Mutating a minibinder against lipid A 3-O-deacylase

The starting design is a 64-residue minibinder that rests two helices against lipid A 3-O-deacylase from Aliiroseovarius. All structures here are predicted, and each effect comes from comparing computed interface scores, not from measurement.

Target sequence: MDGTLAVVFLLTGLIDMAVNYCDRGCMSAVWSGVRHTVSAGQLVFEADVIGQEAYYRLDAPVSFGPFRPAVGLSVDTHGDLWIGAGAVNEFTTAEGHAYAELSFMPGRWIRGETGPILGYPLEFRSGLEAGIYRENGDRVGVSLDHRSNGGLGRPNPGLETVLMRYSRQLQ

Starting design: MTEEELEELQQRKFDVLEAAAILQAVGDDDDPDPEELEAAREDFREKLRELIEYIEEVERRARQ

Here is the predicted structure of the unmutated complex.
């Protein structure tokens, strides 16, 4: 209803990069395994729950500094589709049991038959996730995602989702 | 694609993400400053153009 998460994503990512990554080149590649996330939750428009969303995200097997590329696809009960690409940055506790993660993903909105009018087909998705690691290395979390067109179109009402998330990284 | 080309591509992708995040922040304000919004829009377009041009250059090199 705002770009707060996008600002938080940028500021925390740049600070993390400056503190922890610039010794090796601030955006040097670090390889890992592909990570898959399945999510489901509630679609909120203008403060009302209007439906439910399923959201799948694929995180690349590489990070560049603090930023891990990702692509995502969501569908909801109004027939809306969103497909996007961007980056995520994860922060874990020292013990490695809990995490927080920020994401920012530009994407294309394709409105379903009964979907809300968001004002422009390009919708930026920003998100905050928090959760825990299971003993097998999987993540279980909850996220709040915000989509808006950033004033590229009118109206710009925004769209929120509250999601339960499950992630597995392959090797 | 060389490792240097891959890192440059990722930097240009991040430049687009940075511009887009700024645009979301400016455009989602309750009362956006029109000059600031237009500047953010222009920066986003420029970064996107630069990314597309770099992708086309890398593709051109690969076809040679």
């Amino acid at each position: 209803m705002d770009g707060t998460l996008a600002v938080v994503f940028l500021l925390t990512g740049l600070i993390d990069m400056a503190v922890n990554y610039c010794d090796r080149g601030c955006m040097s590649a670090v390889w890992s395994g592909v990570r898959h996330t399945v999510s489901a939750g509630q679609l909120v428009f203008e403060a009302d729950v209007i439906g439910q969303e399923a959201y799948y995200r694929l995180d690349a097997p590489v990070s560049f500094g603090p930023f891990r590329p990702a692509v995502g696809l969501s569908v909801d009960t109004h027939g809306d589709l969103w497909i996007g690409a961007g980056a995520v940055n994860e922060f874990t506790t020292a013990e490695g049991h809990a995490y927080a993660e920020l994401s920012f993903m530009p994407g294309r909105w394709i409105r379903g038959e009964t979907g809300p009018i968001l004002g422009y087909p390009l919708e930026f998705r920003s998100g905050l996730e928090a959760g825990i690691y299971r003993e097998n290395g999987d993540r279980v979390g909850v996220s709040l995602d915000h989509r808006s067109n950033g004033g590229l179109g009118r109206p710009n009402p925004g769209l929120e989702t509250v999601l339960m998330r499950y992630s597995r990284q392959l090797q | 694609m060389t490792e240097e080309e891959l890192e440059e591509l990722q930097q240009r992708k991040f430049d687009v993400l940075e511009a887009a995040a700024i645009l979301q922040a400016v455009g989602d304000d309750d009362d956006p400053d029109p000059e600031e919004l237009e500047a953010a829009r222009e920066d986003f377009r420029e970064k996107l153009r630069e990314l597309i041009e770099y992708i086309e250059e890398v593709e051109r090199r690969a076809r040679q």

Helix 1 supplies most of the contact. Binder Phe14, Leu17, Ala20, Ala21 and Leu23 cover a largely hydrophobic surface, while binder Gln24 and Asp28 form hydrogen bonds around target Ser148. From helix 2, binder Arg41 and Phe44 also reach the target. Every mutation is made in the binder, on the best design so far, called the parent sequence.

The first design, p.Gln24Tyr, replaces a glutamine that touches target Ala6, Phe104 and Phe124 and hydrogen-bonds to Ser148 and the Phe124 backbone. It is predicted to weaken binding and is dropped. Tyr24 cannot be placed reliably; its ring probably cannot reproduce the amide's hydrogen bonds in the same space.

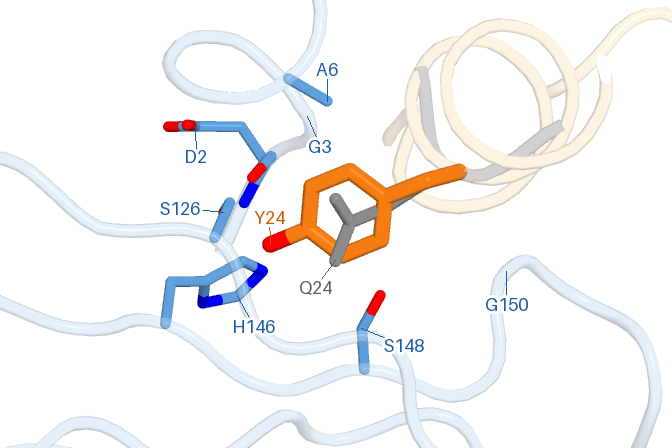
Mutation p.Gln24Tyr overlaid on the parent pose, with the old side chain gray, the new one orange, and target residues including Ala6, Ser126 and Ser148 blue. Each close-up shows one of several predicted models, with close polar atoms joined by dashes; only those that persist from model to model count as bonds in the text.

In p.Leu23Asp, the outgoing leucine lies against target Phe124, Gly150 and Leu152. The design is inferior by the score, so Leu23 stays. The aspartate's position is uncertain, but burying a carboxylate among nonpolar groups is likely to be costly.

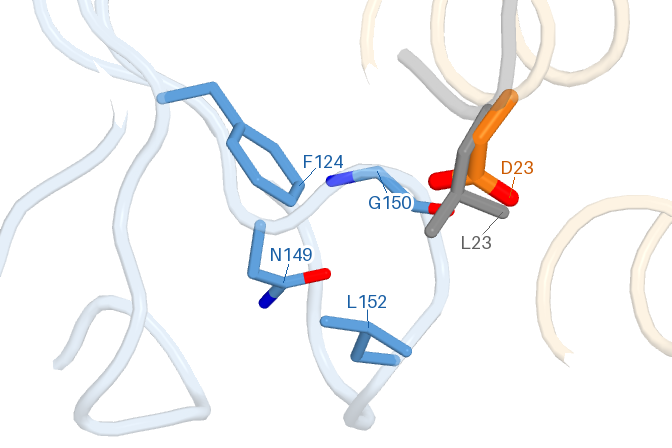
Mutation p.Leu23Asp overlaid on the parent pose, beside target Phe124, Gly150 and Leu152.

The next design pairs p.Gln10Arg with p.Phe44Tyr. Binder Gln10 touches target Phe64, and binder Phe44 meets target Leu122 and Phe124. Together the mutations are predicted to strengthen binding, and both enter the parent sequence. Each new residue keeps the same partners. Binder Leu17 exchanges target Gly86 for Phe9, and binder Leu6 leaves target Phe64. These shifts do not clearly explain the gain, and neither mutation can be credited alone.

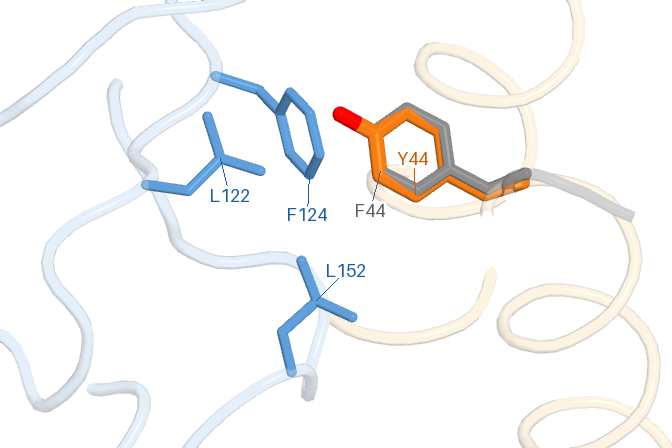
Mutation p.Phe44Tyr with target Leu122, Phe124 and Leu152.

Mutation p.Glu18Gln removes the charge from a helix 1 residue resting on target Leu10. Predicted binding is essentially unchanged, and Glu18 is retained. Glutamine makes the same contact, suggesting that charge alone matters little here.

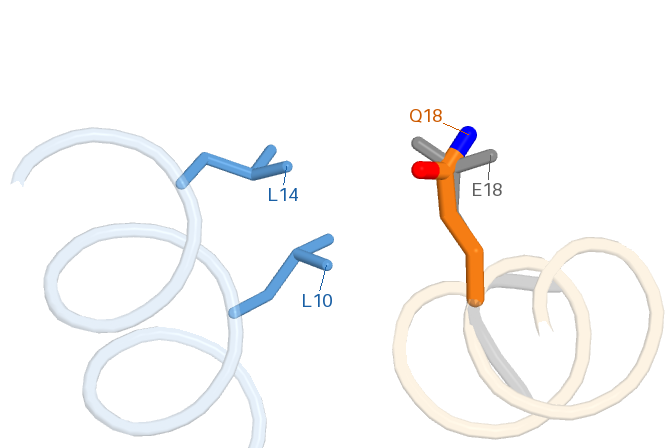
Mutation p.Glu18Gln with target Leu10 and Leu14.

Mutations p.Ala25Tyr and p.Arg41Leu come together. Binder Ala25 only grazes target Gly3 and Val7, while binder Arg41 hydrogen-bonds to the backbone of target Gly151. By the score this design is far inferior, and it is discarded. Neither new side chain has a dependable placement. Crowding by tyrosine, loss of the arginine's hydrogen bond, or both could be responsible.

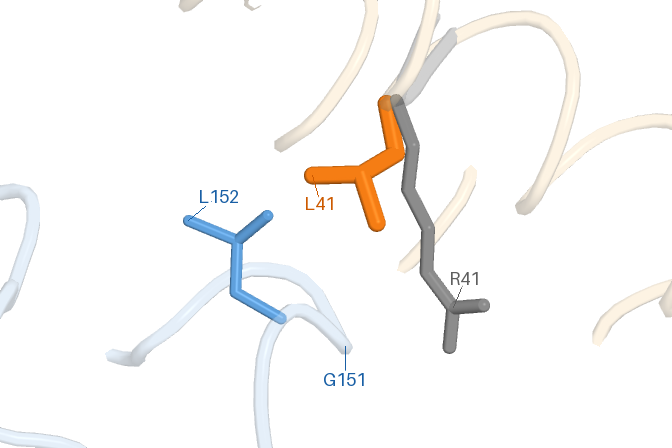
Mutation p.Arg41Leu overlaid on the parent pose, near target Gly151 and Leu152.

With p.Arg10Ile, the arginine lying on target Phe64 gives way to a branched hydrocarbon. The result is superior by the score and becomes the parent sequence. Ile10 still meets target Phe64, and binder Leu17 regains target Gly86. A compact nonpolar side chain plausibly suits the aromatic ring better than a long, flexible, charged one.

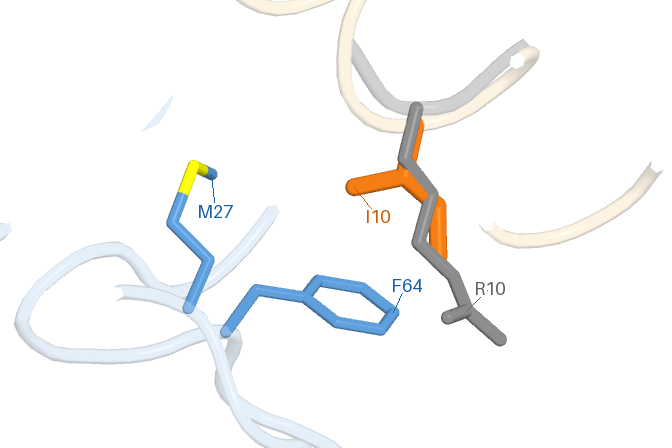
Mutation p.Arg10Ile with target Met27 and Phe64.

Binder Leu17, midway along helix 1, sits over target Gly86 and Pro106, and p.Leu17Ile swaps it for its isomer. This is predicted to weaken binding greatly, so leucine remains. The prediction leaves Ile17 poorly defined. Since size and hydrophobicity hardly change, the site probably depends on side-chain shape.

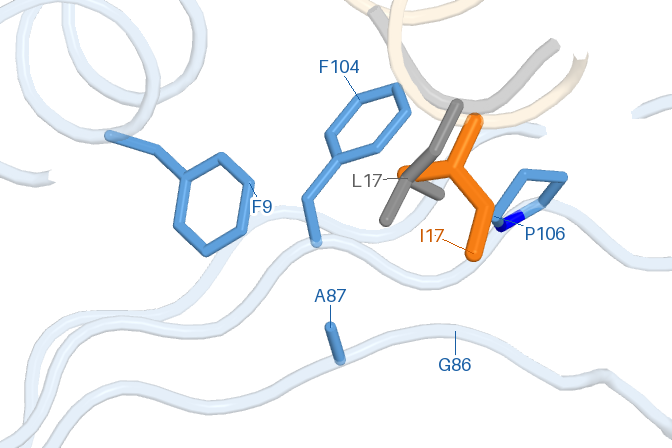
Mutation p.Leu17Ile with target Gly86, Ala87, Phe104 and Pro106.

Mutation p.Glu18Phe puts an aromatic ring in place of the glutamate on target Leu10. It is predicted to strengthen binding and is carried forward. Phe18 reaches target Phe67 as well as Leu10, and binder Phe14 picks up target Phe64, although binder Tyr44 loses target Phe124. As glutamine made no difference here, added nonpolar contact is a likelier cause than removal of the charge.

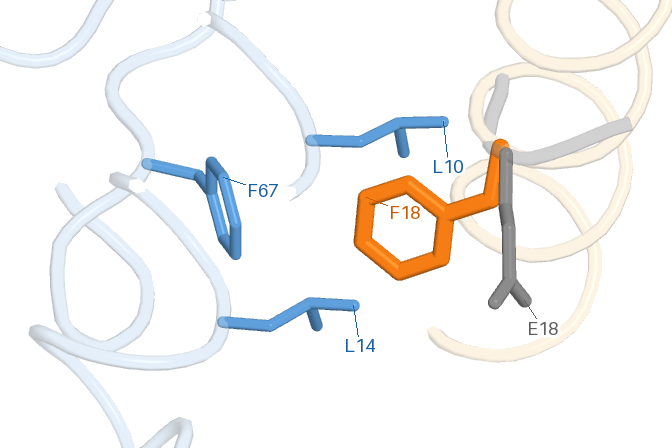
Mutation p.Glu18Phe with target Leu10, Leu14 and Phe67.

In p.Ile22Arg, the original helix 1 residue just brushes target Leu10. The design is about level by the score and is not adopted. Arg22 is equally peripheral, while binder Phe18 adds target Leu14. The position is probably exposed enough for a charge to stay solvated.

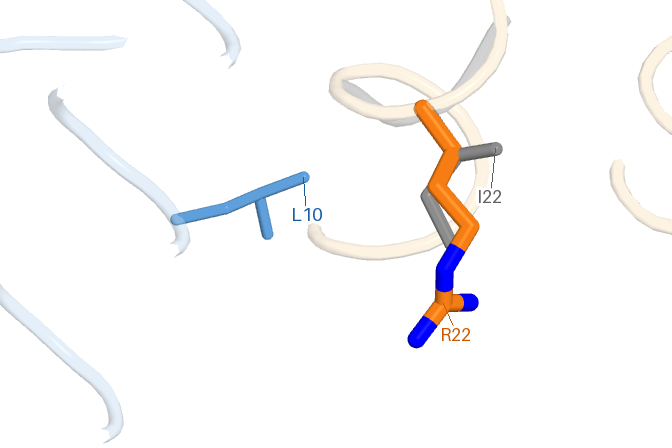
Mutation p.Ile22Arg with target Leu10.

Next comes p.Gln24Lys. In the current parent sequence, Gln24 contacts target Ala6, Phe104 and Phe124, with hydrogen bonds to Ser126, Ser148 and the Phe124 backbone. Lysine is predicted to weaken binding sharply and is rejected. Its placement is unresolved, but unlike an amide, its charged amine can only donate hydrogen bonds and is likely harder to bury.

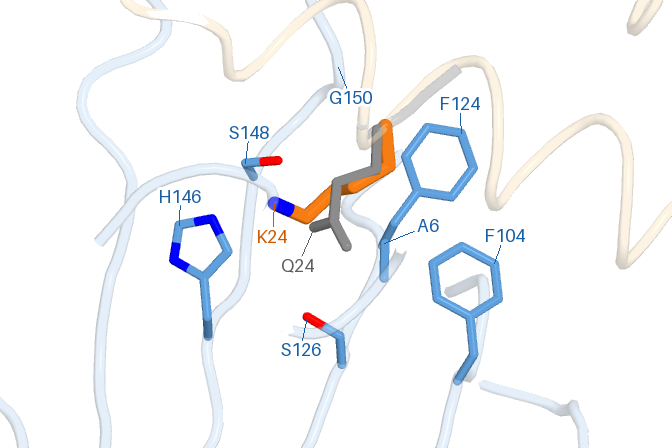
Mutation p.Gln24Lys overlaid on the parent pose, among target Phe104, Phe124, Ser126 and Ser148.

Mutation p.Leu17Met alters the leucine that now covers target Gly86, Ala87, Phe104 and Pro106. The design is markedly inferior by the score, leaving the parent sequence as it is. Met17 keeps most of these partners but trades target Pro106 for Phe9. Taken with the isoleucine result, this suggests that hydrophobicity is not enough and leucine's particular branching matters.

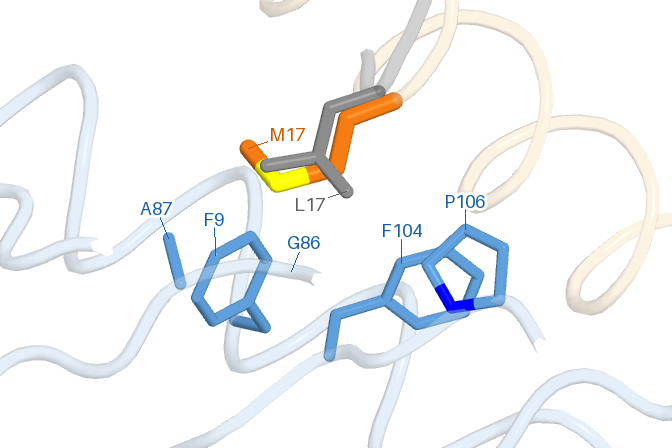
Mutation p.Leu17Met with target Phe9, Gly86, Ala87, Phe104 and Pro106.

Another design combines p.Gln24Leu and p.Ala25Met. The glutamine hydrogen-bonds to target Phe124, Ser126 and Ser148, and the alanine skims target Gly3, Ala6 and Val7. The pair is predicted to weaken binding substantially, and neither is kept. Both new residues are modelled with little certainty. Loss of the amide would fit the other results at position 24, though methionine's bulk may contribute.

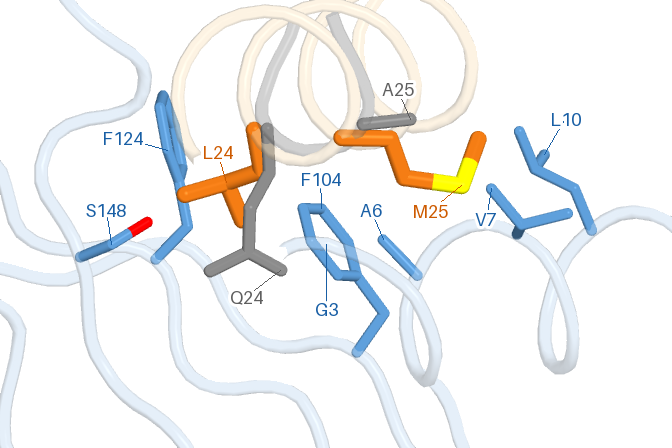
Mutations p.Gln24Leu and p.Ala25Met overlaid on the parent pose, near target Ala6, Val7, Phe124 and Ser148.

Mutations p.Phe18Thr and p.Leu37Met change both helices. Binder Phe18 spans target Leu10 and Phe67, whereas binder Leu37 scarcely reaches target Gly150. This design is inferior by the score and is set aside. Thr18 holds only target Leu10, and binder Phe14 loses target Phe64. Meanwhile Met37 meets target Gly151, and binder Tyr44 recovers target Phe124. The lost aromatic packing may outweigh these additions, but the two mutations are not tested separately.

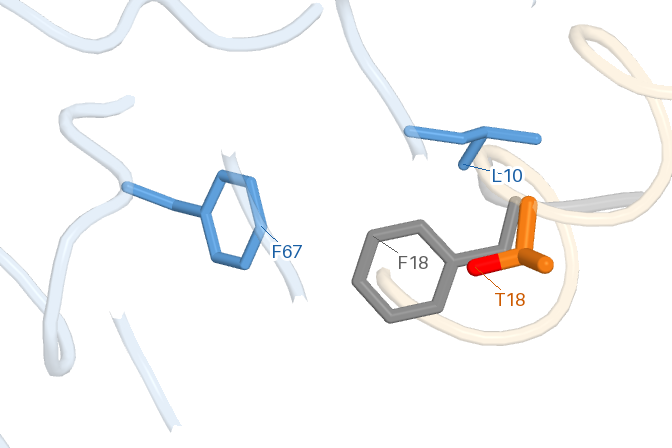
Mutation p.Phe18Thr with target Leu10 and Phe67.

On helix 2, p.Arg45Phe replaces an arginine that has no consistent contact with the target. It is predicted to strengthen binding and joins the parent sequence. Phe45 settles against target Leu152, and binder Tyr44 regains target Phe124. The ring appears to extend the hydrophobic edge of the interface.

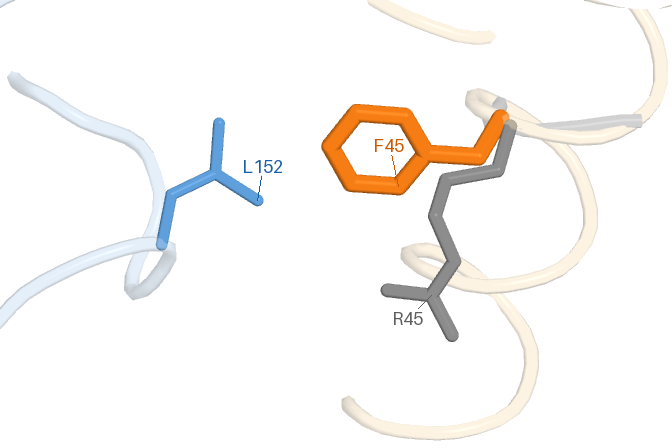
Mutation p.Arg45Phe with target Leu152.

Mutation p.Ile10Arg returns arginine to the position where isoleucine touches target Phe64. The design is far inferior by the score, so Ile10 stays. This time Arg10 contacts target Ala94 instead, and binder Ala21 loses target Leu10, suggesting that the binder sits differently. As in the earlier comparison, isoleucine seems the better partner for target Phe64.

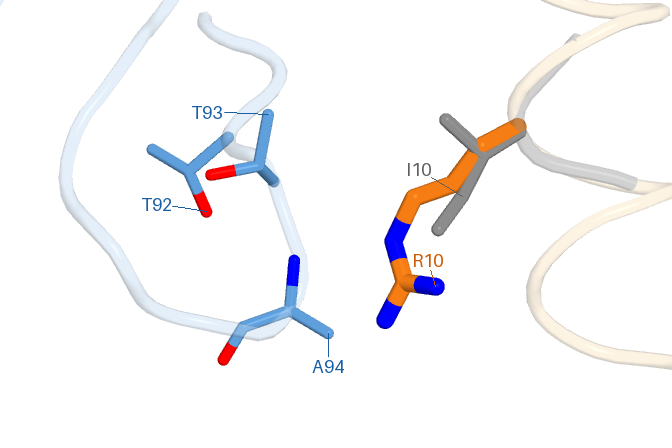
Mutation p.Ile10Arg with the parent binder overlaid on the new pose, beside target Thr92, Thr93 and Ala94.

With p.Ala25Gly, helix 1 sheds a methyl group that lightly touches target Gly3, Ala6 and Val7. Predicted binding hardly moves, and alanine is retained. Gly25 has the same faint contacts, binder Ala21 shifts from target Leu10 to Ala6, and binder Ile22 closes on target Leu10. The methyl apparently contributes little.

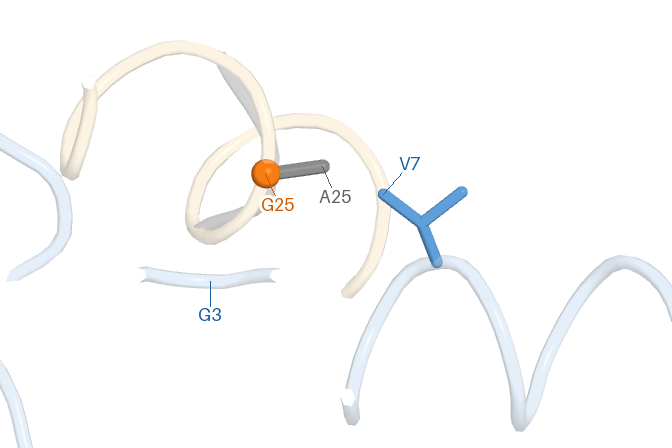
Mutation p.Ala25Gly with target Gly3 and Val7.

The best design overall carries p.Gln10Ile, p.Glu18Phe, p.Phe44Tyr and p.Arg45Phe. It is far superior to the starting design by the score, and its interface is predicted with confidence.

Final design: MTEEELEELIQRKFDVLFAAAILQAVGDDDDPDPEELEAAREDYFEKLRELIEYIEEVERRARQ

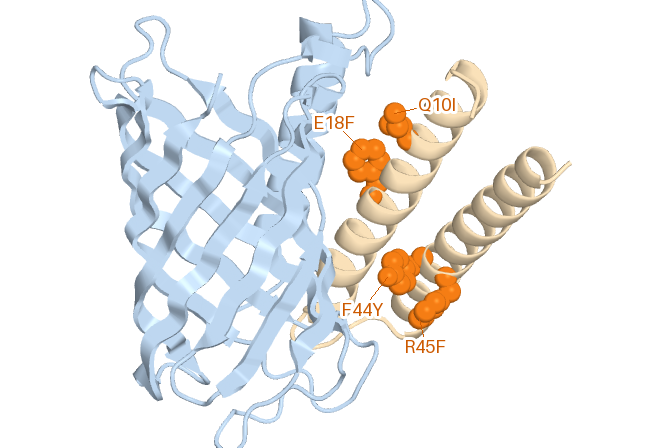
The whole final complex, with the target pale blue, the binder pale orange, and side chains that differ from the start as orange spheres.

For this target, the predictions favor a broad nonpolar face alongside a precise polar anchor. On helix 1 they favor isoleucine at position 10 against target Phe64, leucine specifically at 17 over target Gly86, Ala87, Phe104 and Pro106, an aromatic ring at 18 across target Leu10 and Phe67, and leucine at 23 beside target Phe124. On helix 2, phenylalanine at 45 covers target Leu152, and Tyr44 lies on target Leu122 and Phe124, though its own benefit is not isolated.

The anchor is binder Gln24, whose amide bonds to target Ser126, Ser148 and the Phe124 backbone. Binder Asp28 adds hydrogen bonds to target His146, Ser148 and Asn156, but like binder Phe14, Ala20 and Ala21, it is supported by modelled contacts alone. Binder position 22 tolerates arginine, and 25 tolerates glycine.

The predictions argue against replacing binder Gln24, reshaping Leu17, or placing arginine at 10 or aspartate at 23. Bulk at 25, threonine at 18 and loss of Arg41 also warrant caution, although each appears only alongside another mutation.